The target was the glycine cleavage system H protein of Hydrogenovibrio crunogenus. Its binding site was a largely acidic surface of strands, loops and short helical stretches, with a few exposed hydrophobic side chains.

Target sequence: MSVLPSHLKYADSHEWVYLDEEGHAVVGITDFAQESLGDLMDVHLPEVGADIDQGEEIMSLESVKAASDIFSPLSGEVVAVNTELEDEPERVNDEPYDGGWLFKLAPHDLSEMDDLLSDVDYQGLIDQS

Starting minibinder, 63 residues: GPPPGSPAWRREKNIRTYRRILRQLNAAIEEAIREGAPLATVQRLVRLRAKIQRKLARALAAQ

Backbone model:
């Protein structure tokens, strides 16, 4: 049983995001999502410098079950990717809210944060699943 | 055993993880073949197995 960090915002496609001290959006997937996917074996990270729209497919994760698309919770430019995942995709399973982060964006429009779910609203969504 | 979070601890955890994944992959490959799954499905699983086998071998290598 996992506790949803209250400082994060959540997409209904199971990505989480927070704004760091530099105003960059740090993005990952929830514990619910990593459990649904199972053990991750490969990751296909976006390129730094790529421009992405809110809700657009930005990368994929590979498990025994399938390759699963990850959607960006915000519009922005990719400013960093978690290169440790190239060798250790299992960090997403082990530390979904910490070392398992996926990429960082420089957001184009911070008002898009208003489209995202609080921890309470996201908990309600996954309880209905 | 080694202290949680240390490099040695992570190596041991990764070894357990890779062995679990290999069991899952072997079972999935056997099932895919038995059920006549598309070639692409079997090829994906075999590629992943080869990757995990290499990672396990590296983790087991003596320092």

At the start, binder residues I21 and L25 on helix 1 and L48 and I52 on helix 2 gathered around target M41, while arginines and lysines paired with surrounding carboxylates. All structures and outcomes here were computed, not measured. Each step was made on, and compared with, the best design so far, called the reference. Changes always name binder residues.

## Step 1: K13A/L25F/K51G

On helix 1, K13 formed a salt bridge with target D94, and L25 lay against target M41 and V64. On helix 2, K51 paired with target D42 and hydrogen-bonded to the M41 backbone. The predicted effect of K13A/L25F/K51G on binding was a large reduction. No reliable pose emerged. Lost salt bridges, added bulk or a helix-weakening glycine could each have contributed.

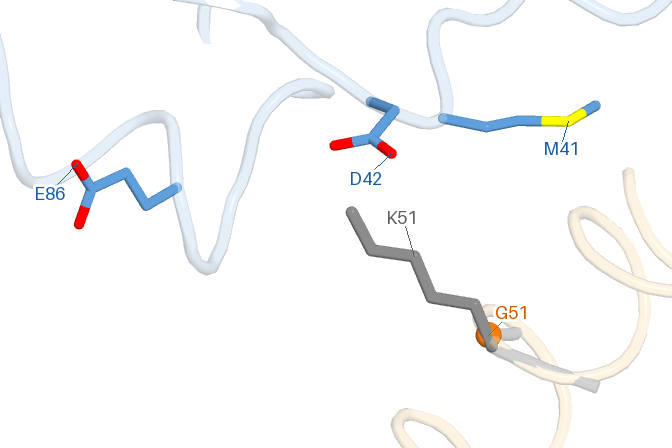
K51G laid onto the earlier pose near target M41, D42 and E86, with the old side chain gray, the new residue orange and target residues blue. Dashes in these pictures mark polar contacts in a single prediction; the text follows the consensus of the predictions, so the two can differ.

## Step 2: K13Q/R16A/I21W

Along helix 1, K13 paired with target D94, R16 had no steady partner, and I21 touched target D39 and M41. K13Q/R16A/I21W was predicted to enhance affinity greatly and became the reference.

W21 spread across target L40, M41, P89 and E90, while Q13 and A16 made no lasting contact. Binder R10 switched from target E95 to E88, and binder Y18 let go of target E90. The broad indole ring plausibly covered the hydrophobic patch better, although this step did not separate the three changes.

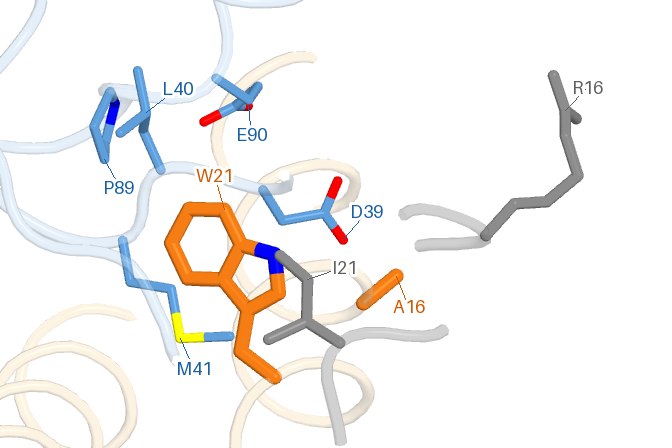
I21W and R16A, with target D39, L40, M41, P89 and E90.

## Step 3: R44K

R44 on helix 2 formed a salt bridge with target E62, touched A66 and hydrogen-bonded to the backbone of S63 and V64. Predicted affinity after R44K turned out far lower, and the binder could not be placed with confidence. Lysine kept the charge, which suggested that the site needed arginine's reach and its several hydrogen-bond donors.

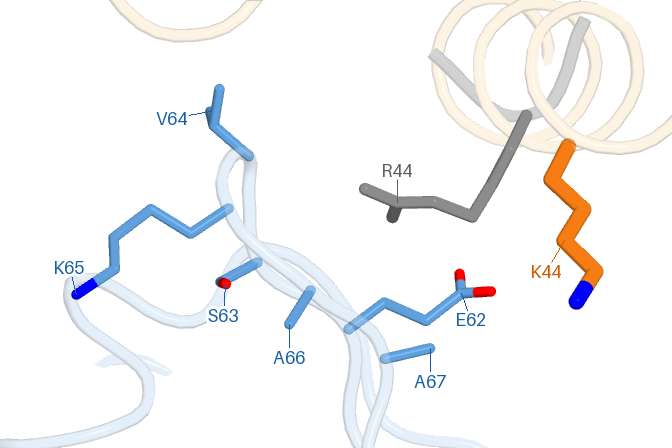
R44K beside target residues E62 to A67.

## Step 4: L48Y

L48 on helix 2 rested against target M41 and E62. Judged against the reference, L48Y brought a large reduction in computed binding. The complex had no dependable pose to inspect, but a larger ring with a polar tip may not have fitted the leucine's space.

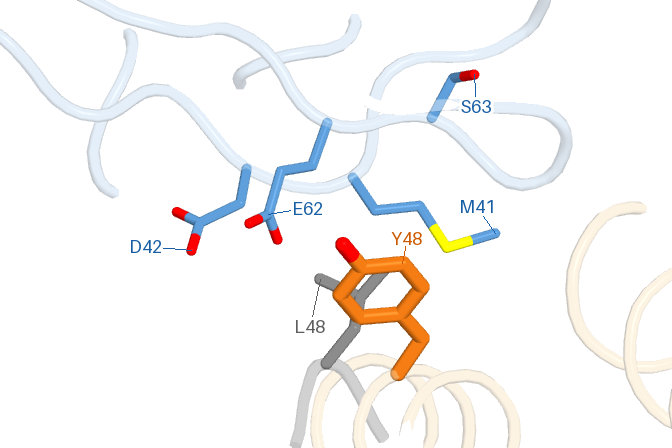
L48Y with target M41, D42, E62 and S63.

## Step 5: N14R

N14 on helix 1 touched and hydrogen-bonded to target E88. N14R was modelled as affinity-enhancing and was carried forward as the reference.

R14 stayed against target E88, bonded to the D87 backbone and formed a salt bridge with E90. A long, positive side chain seemed to suit this acidic stretch, even though binder R10 lost target E88 and binder Y18 lost its bond to target D87.

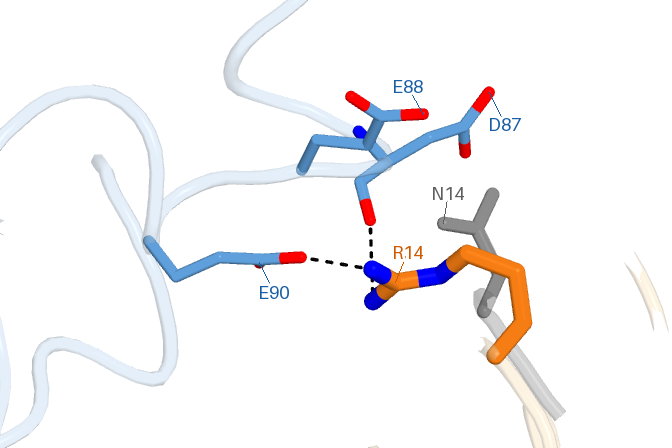
N14R with target D87, E88 and E90.

## Step 6: A32Q

A32 on helix 1 had no steady contact with the target. Expected affinity after A32Q was essentially unchanged, and the reference stood. Glutamine found no partner either, presumably because the position lay outside the interface.

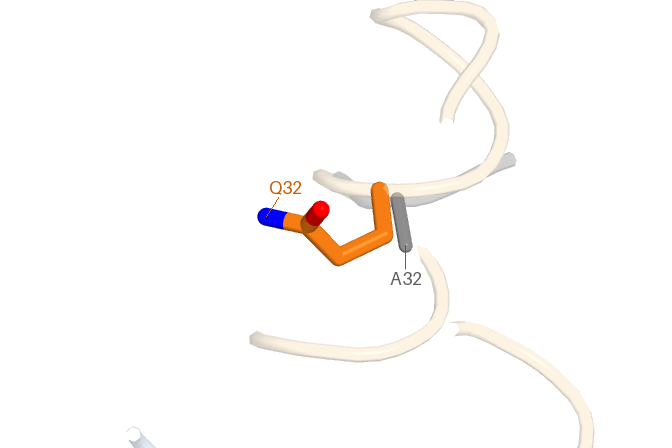
A32Q, with no target residue near enough to draw.

## Step 7: A16R/W21F/A50E

W21 covered target M41, P89 and E90, whereas A16 on helix 1 and A50 on helix 2 had no stable contacts. The predicted effect of A16R/W21F/A50E was neutral, so it was not kept.

R16 and E50 stayed unengaged. F21 lay on target D39 and M41, and binder R14 moved its salt bridge from target E90 to E88. A smaller aromatic ring appeared able to stand in for tryptophan.

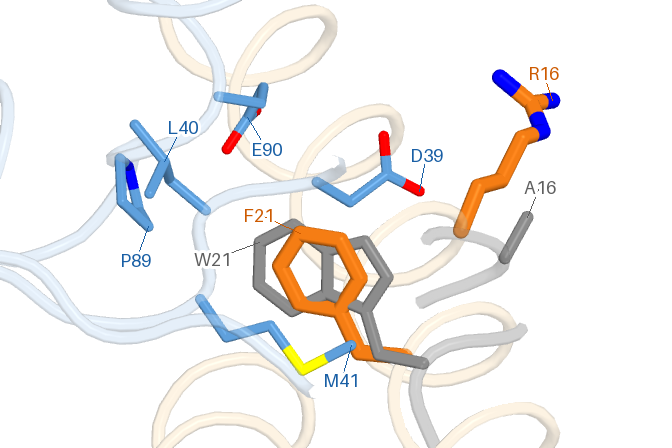
W21F and A16R, with target D39, M41, P89 and E90.

## Step 8: R44V/L48W/K51N

On helix 2, R44 held target E62 and the neighbouring backbone, L48 touched target M41 and E62, and K51 paired with target D42. R44V/L48W/K51N was computed to be strongly affinity-reducing, with no trustworthy pose. The result agreed with the sensitivity already seen at binder positions 44 and 48, and left the part played by K51N unknown.

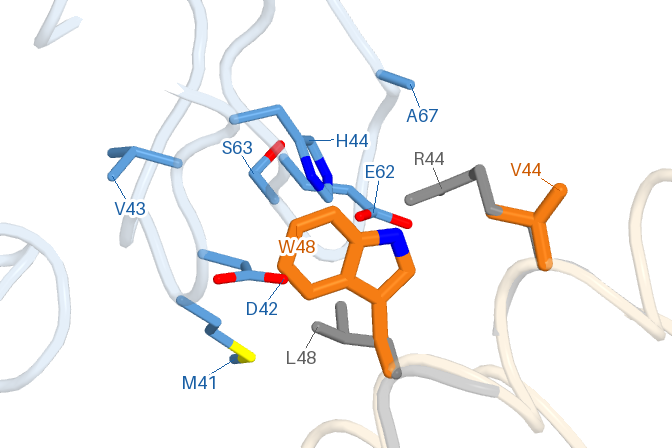
L48W and R44V laid onto the earlier pose, near target M41, D42, E62 and S63.

## Step 9: R14Y

Binder R14 engaged target D87, E88 and E90. Modelled affinity following R14Y turned out lower. Y14 touched and hydrogen-bonded to target E88 alone, much as asparagine had, and binder Q24 lost its bond to target D39. Both neutral residues thus trailed arginine, suggesting a preference for positive charge here.

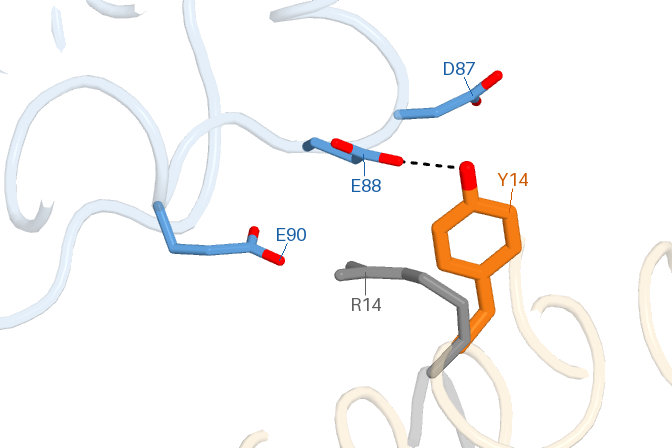
R14Y with target D87, E88 and E90.

## Step 10: Y18I/R44P/L45K

Y18 on helix 1 only grazed target D87. On helix 2, R44 gripped target E62 to V64, and L45 leaned on target V64. The effect of Y18I/R44P/L45K on predicted binding was a large reduction.

K45 bonded to the target V64 backbone, but I18 and P44 had no steady partners. Losing the arginine was a likely cause, and proline may also have distorted the helix, though neither effect was isolated.

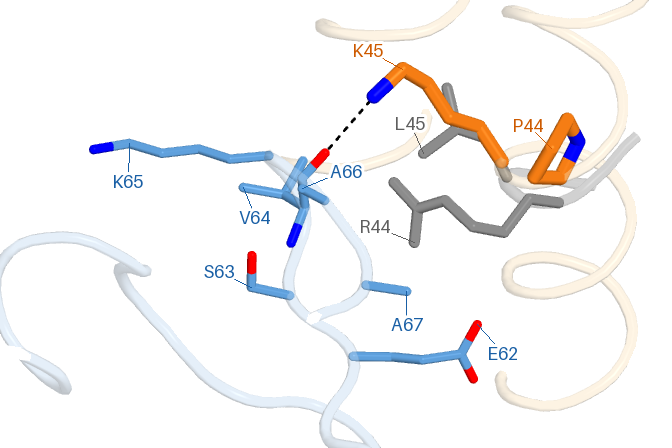
R44P and L45K beside target residues E62 to A67.

## Step 11: W21F

Binder W21 lay across target M41, P89 and E90. On its own, W21F was predicted to be affinity-neutral, and the reference kept tryptophan.

F21 again settled on target D39 and M41. Binder R14 lost its bonds to target D87 and E90, while binder Y18, I52 and K55 gained contacts with target D87, M41 and D42, respectively. These shifts may have balanced out, with either ring covering M41 adequately.

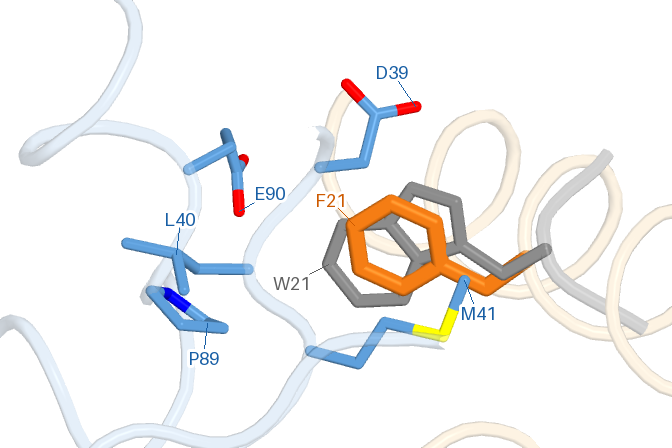
W21F with target D39, M41, P89 and E90.

## Step 12: L48I

Binder L48 sat against target M41 and E62. Computed affinity after L48I came out lower. I48 touched the same residues, and binder R47 even gained a salt bridge with target E62, so the contacts did not explain the loss. Together with L48Y, it hinted that leucine's particular shape mattered.

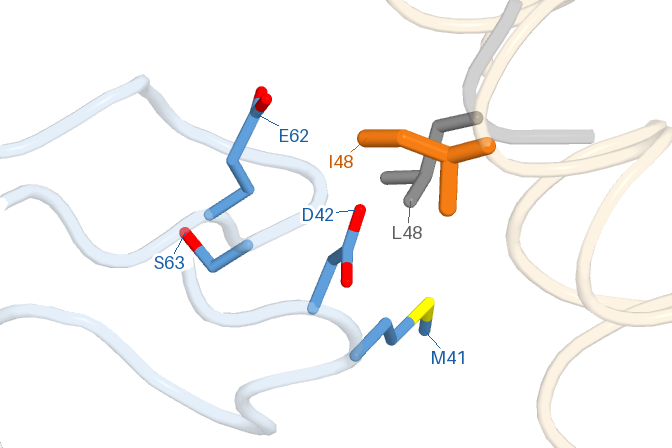
L48I with target M41, D42, E62 and S63.

## Step 13: W21M

The ring of binder W21 spanned target M41, P89 and E90. Against the reference, W21M caused a large reduction in modelled binding. M21 reached only target M41, and binder L25 lost target V64. Binder R14 also rearranged, but similar shifts in its contacts and in L25's had been tolerated in step 7. The missing flat, rigid ring was therefore the likelier cause.

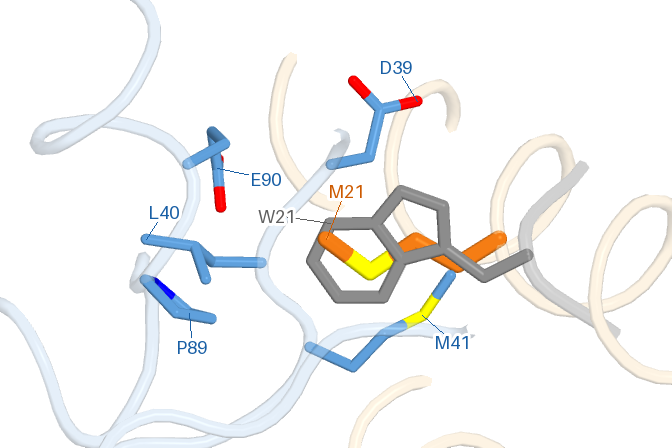
W21M with target D39, M41, P89 and E90.

## Step 14: R20H/W21I/Q24Y

On helix 1, R20 formed a salt bridge with target D39, W21 covered target M41, P89 and E90, and Q24 bonded to D39 and touched M41. R20H/W21I/Q24Y was predicted to reduce affinity sharply, and its placement was uncertain. Removing the ring at position 21 while replacing both partners of target D39 probably undermined this side of the interface.

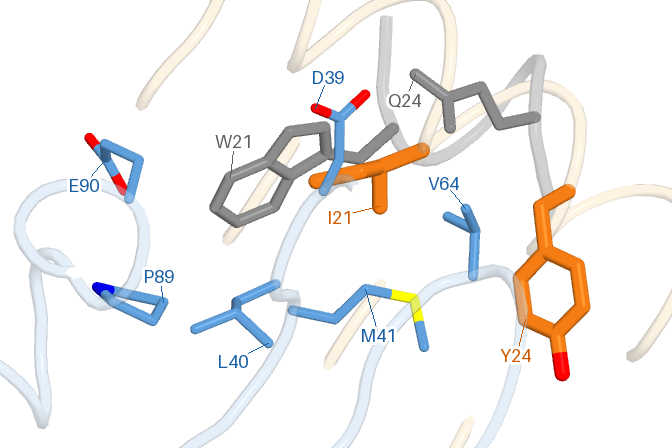
W21I and Q24Y, with target D39, M41, V64, P89 and E90.

## Step 15: K55R

K55 on helix 2 hydrogen-bonded to the backbone of target E86. Predicted affinity following K55R turned out lower.

R55 kept that bond, added one to the target M41 backbone, paired with D42 and touched D87. Binder R14 traded its bonds to target D87 and E90 for a salt bridge with E88, and binder L25 lost target V64. Similar losses had been tolerated before, so the contacts gave no clear explanation.

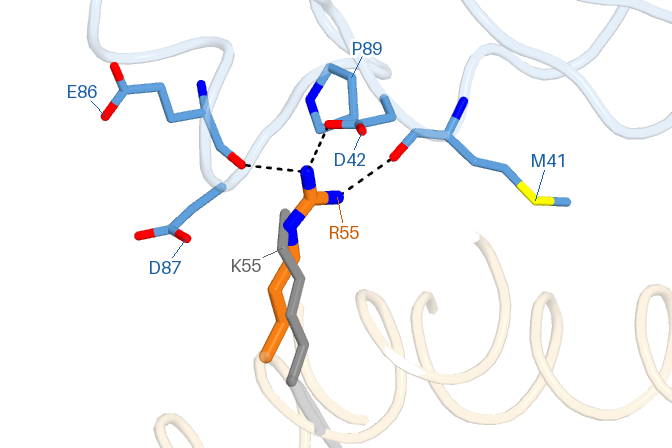
K55R with target M41, D42, E86 and D87.

## Step 16: K55N

K55N shortened the same lysine, whose only partner was the target E86 backbone. Its computed effect on binding was neutral, and the reference was retained. N55 made no persistent contact, implying that the hydrogen bond had contributed little.

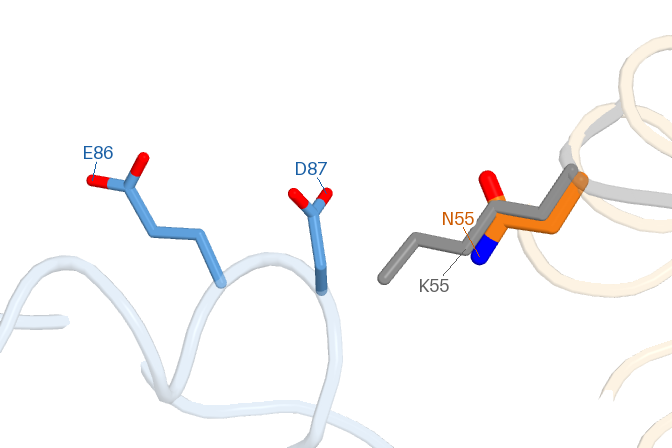
K55N with target E86 and D87.

## Step 17: Y18K

Y18 on helix 1 made only glancing contact with target D87. Y18K was modelled as affinity-reducing. K18 bonded to the target D87 backbone, while binder R14 gave up that bond and moved its salt bridge from target E90 to E88. The neighbouring positive charges may have competed, although R14 had shifted without penalty in other variants.

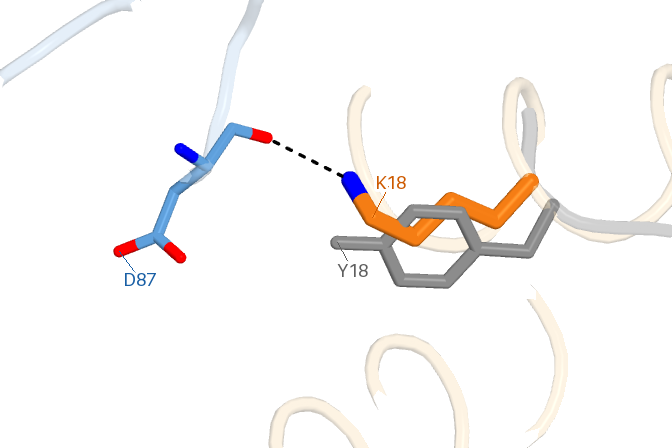
Y18K with target D87.

## Step 18: Q13R/A16R/R34L

Q13, A16 and R34, all on helix 1, had no steady target contacts. Predicted affinity after Q13R/A16R/R34L was about the same, and the changes were not adopted. R13 formed a salt bridge with target D94, while R16 and L34 stayed unengaged. That peripheral ion pair apparently added little, as is common for solvent-exposed charges.

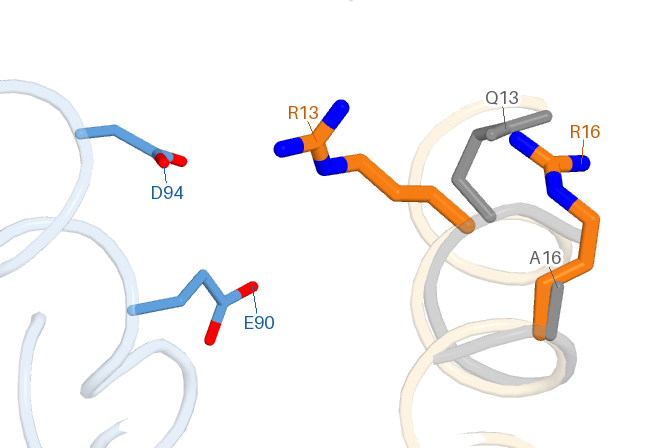
Q13R and A16R, with target E90 and D94.

## The resulting design

The best design was the reference from step 5, carrying K13Q/N14R/R16A/I21W. It was predicted to bind far better than the start, with a confidently modelled interface.

Final sequence: GPPPGSPAWRREQRIATYRRWLRQLNAAIEEAIREGAPLATVQRLVRLRAKIQRKLARALAAQ

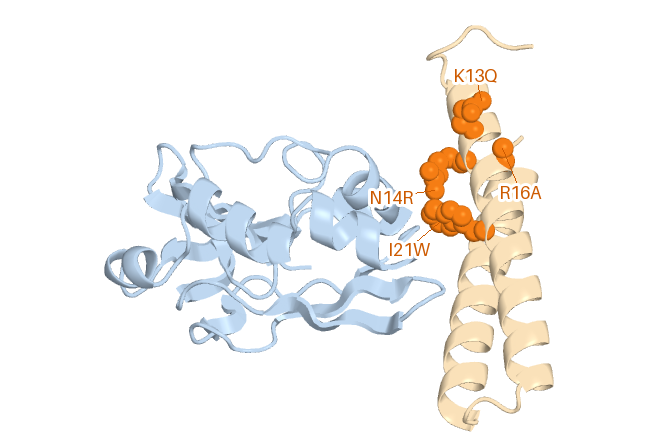
The final complex, with the target pale blue, the binder pale orange and side chains that differ from the start as orange spheres.

## What the target wanted from a binder

The predictions favored hydrophobic cover over target M41, bordered by positive side chains. On the binder, that meant an aromatic ring at position 21, either tryptophan or phenylalanine, and leucine at 48. They also favored arginine at 44, facing target E62 and the adjacent backbone, and arginine at 14, facing target D87 to E90. Binder R20, Q24, L25, L45 and K51 added to the interface, but were changed only in combinations, so their individual worth remained unknown.

The predictions argued against methionine at binder position 21, lysine at 44 or 18, tyrosine or isoleucine at 48, tyrosine at 14 and arginine at 55. Conservative swaps were not necessarily safe, added salt bridges did not reliably help, and changes away from the site made little apparent difference.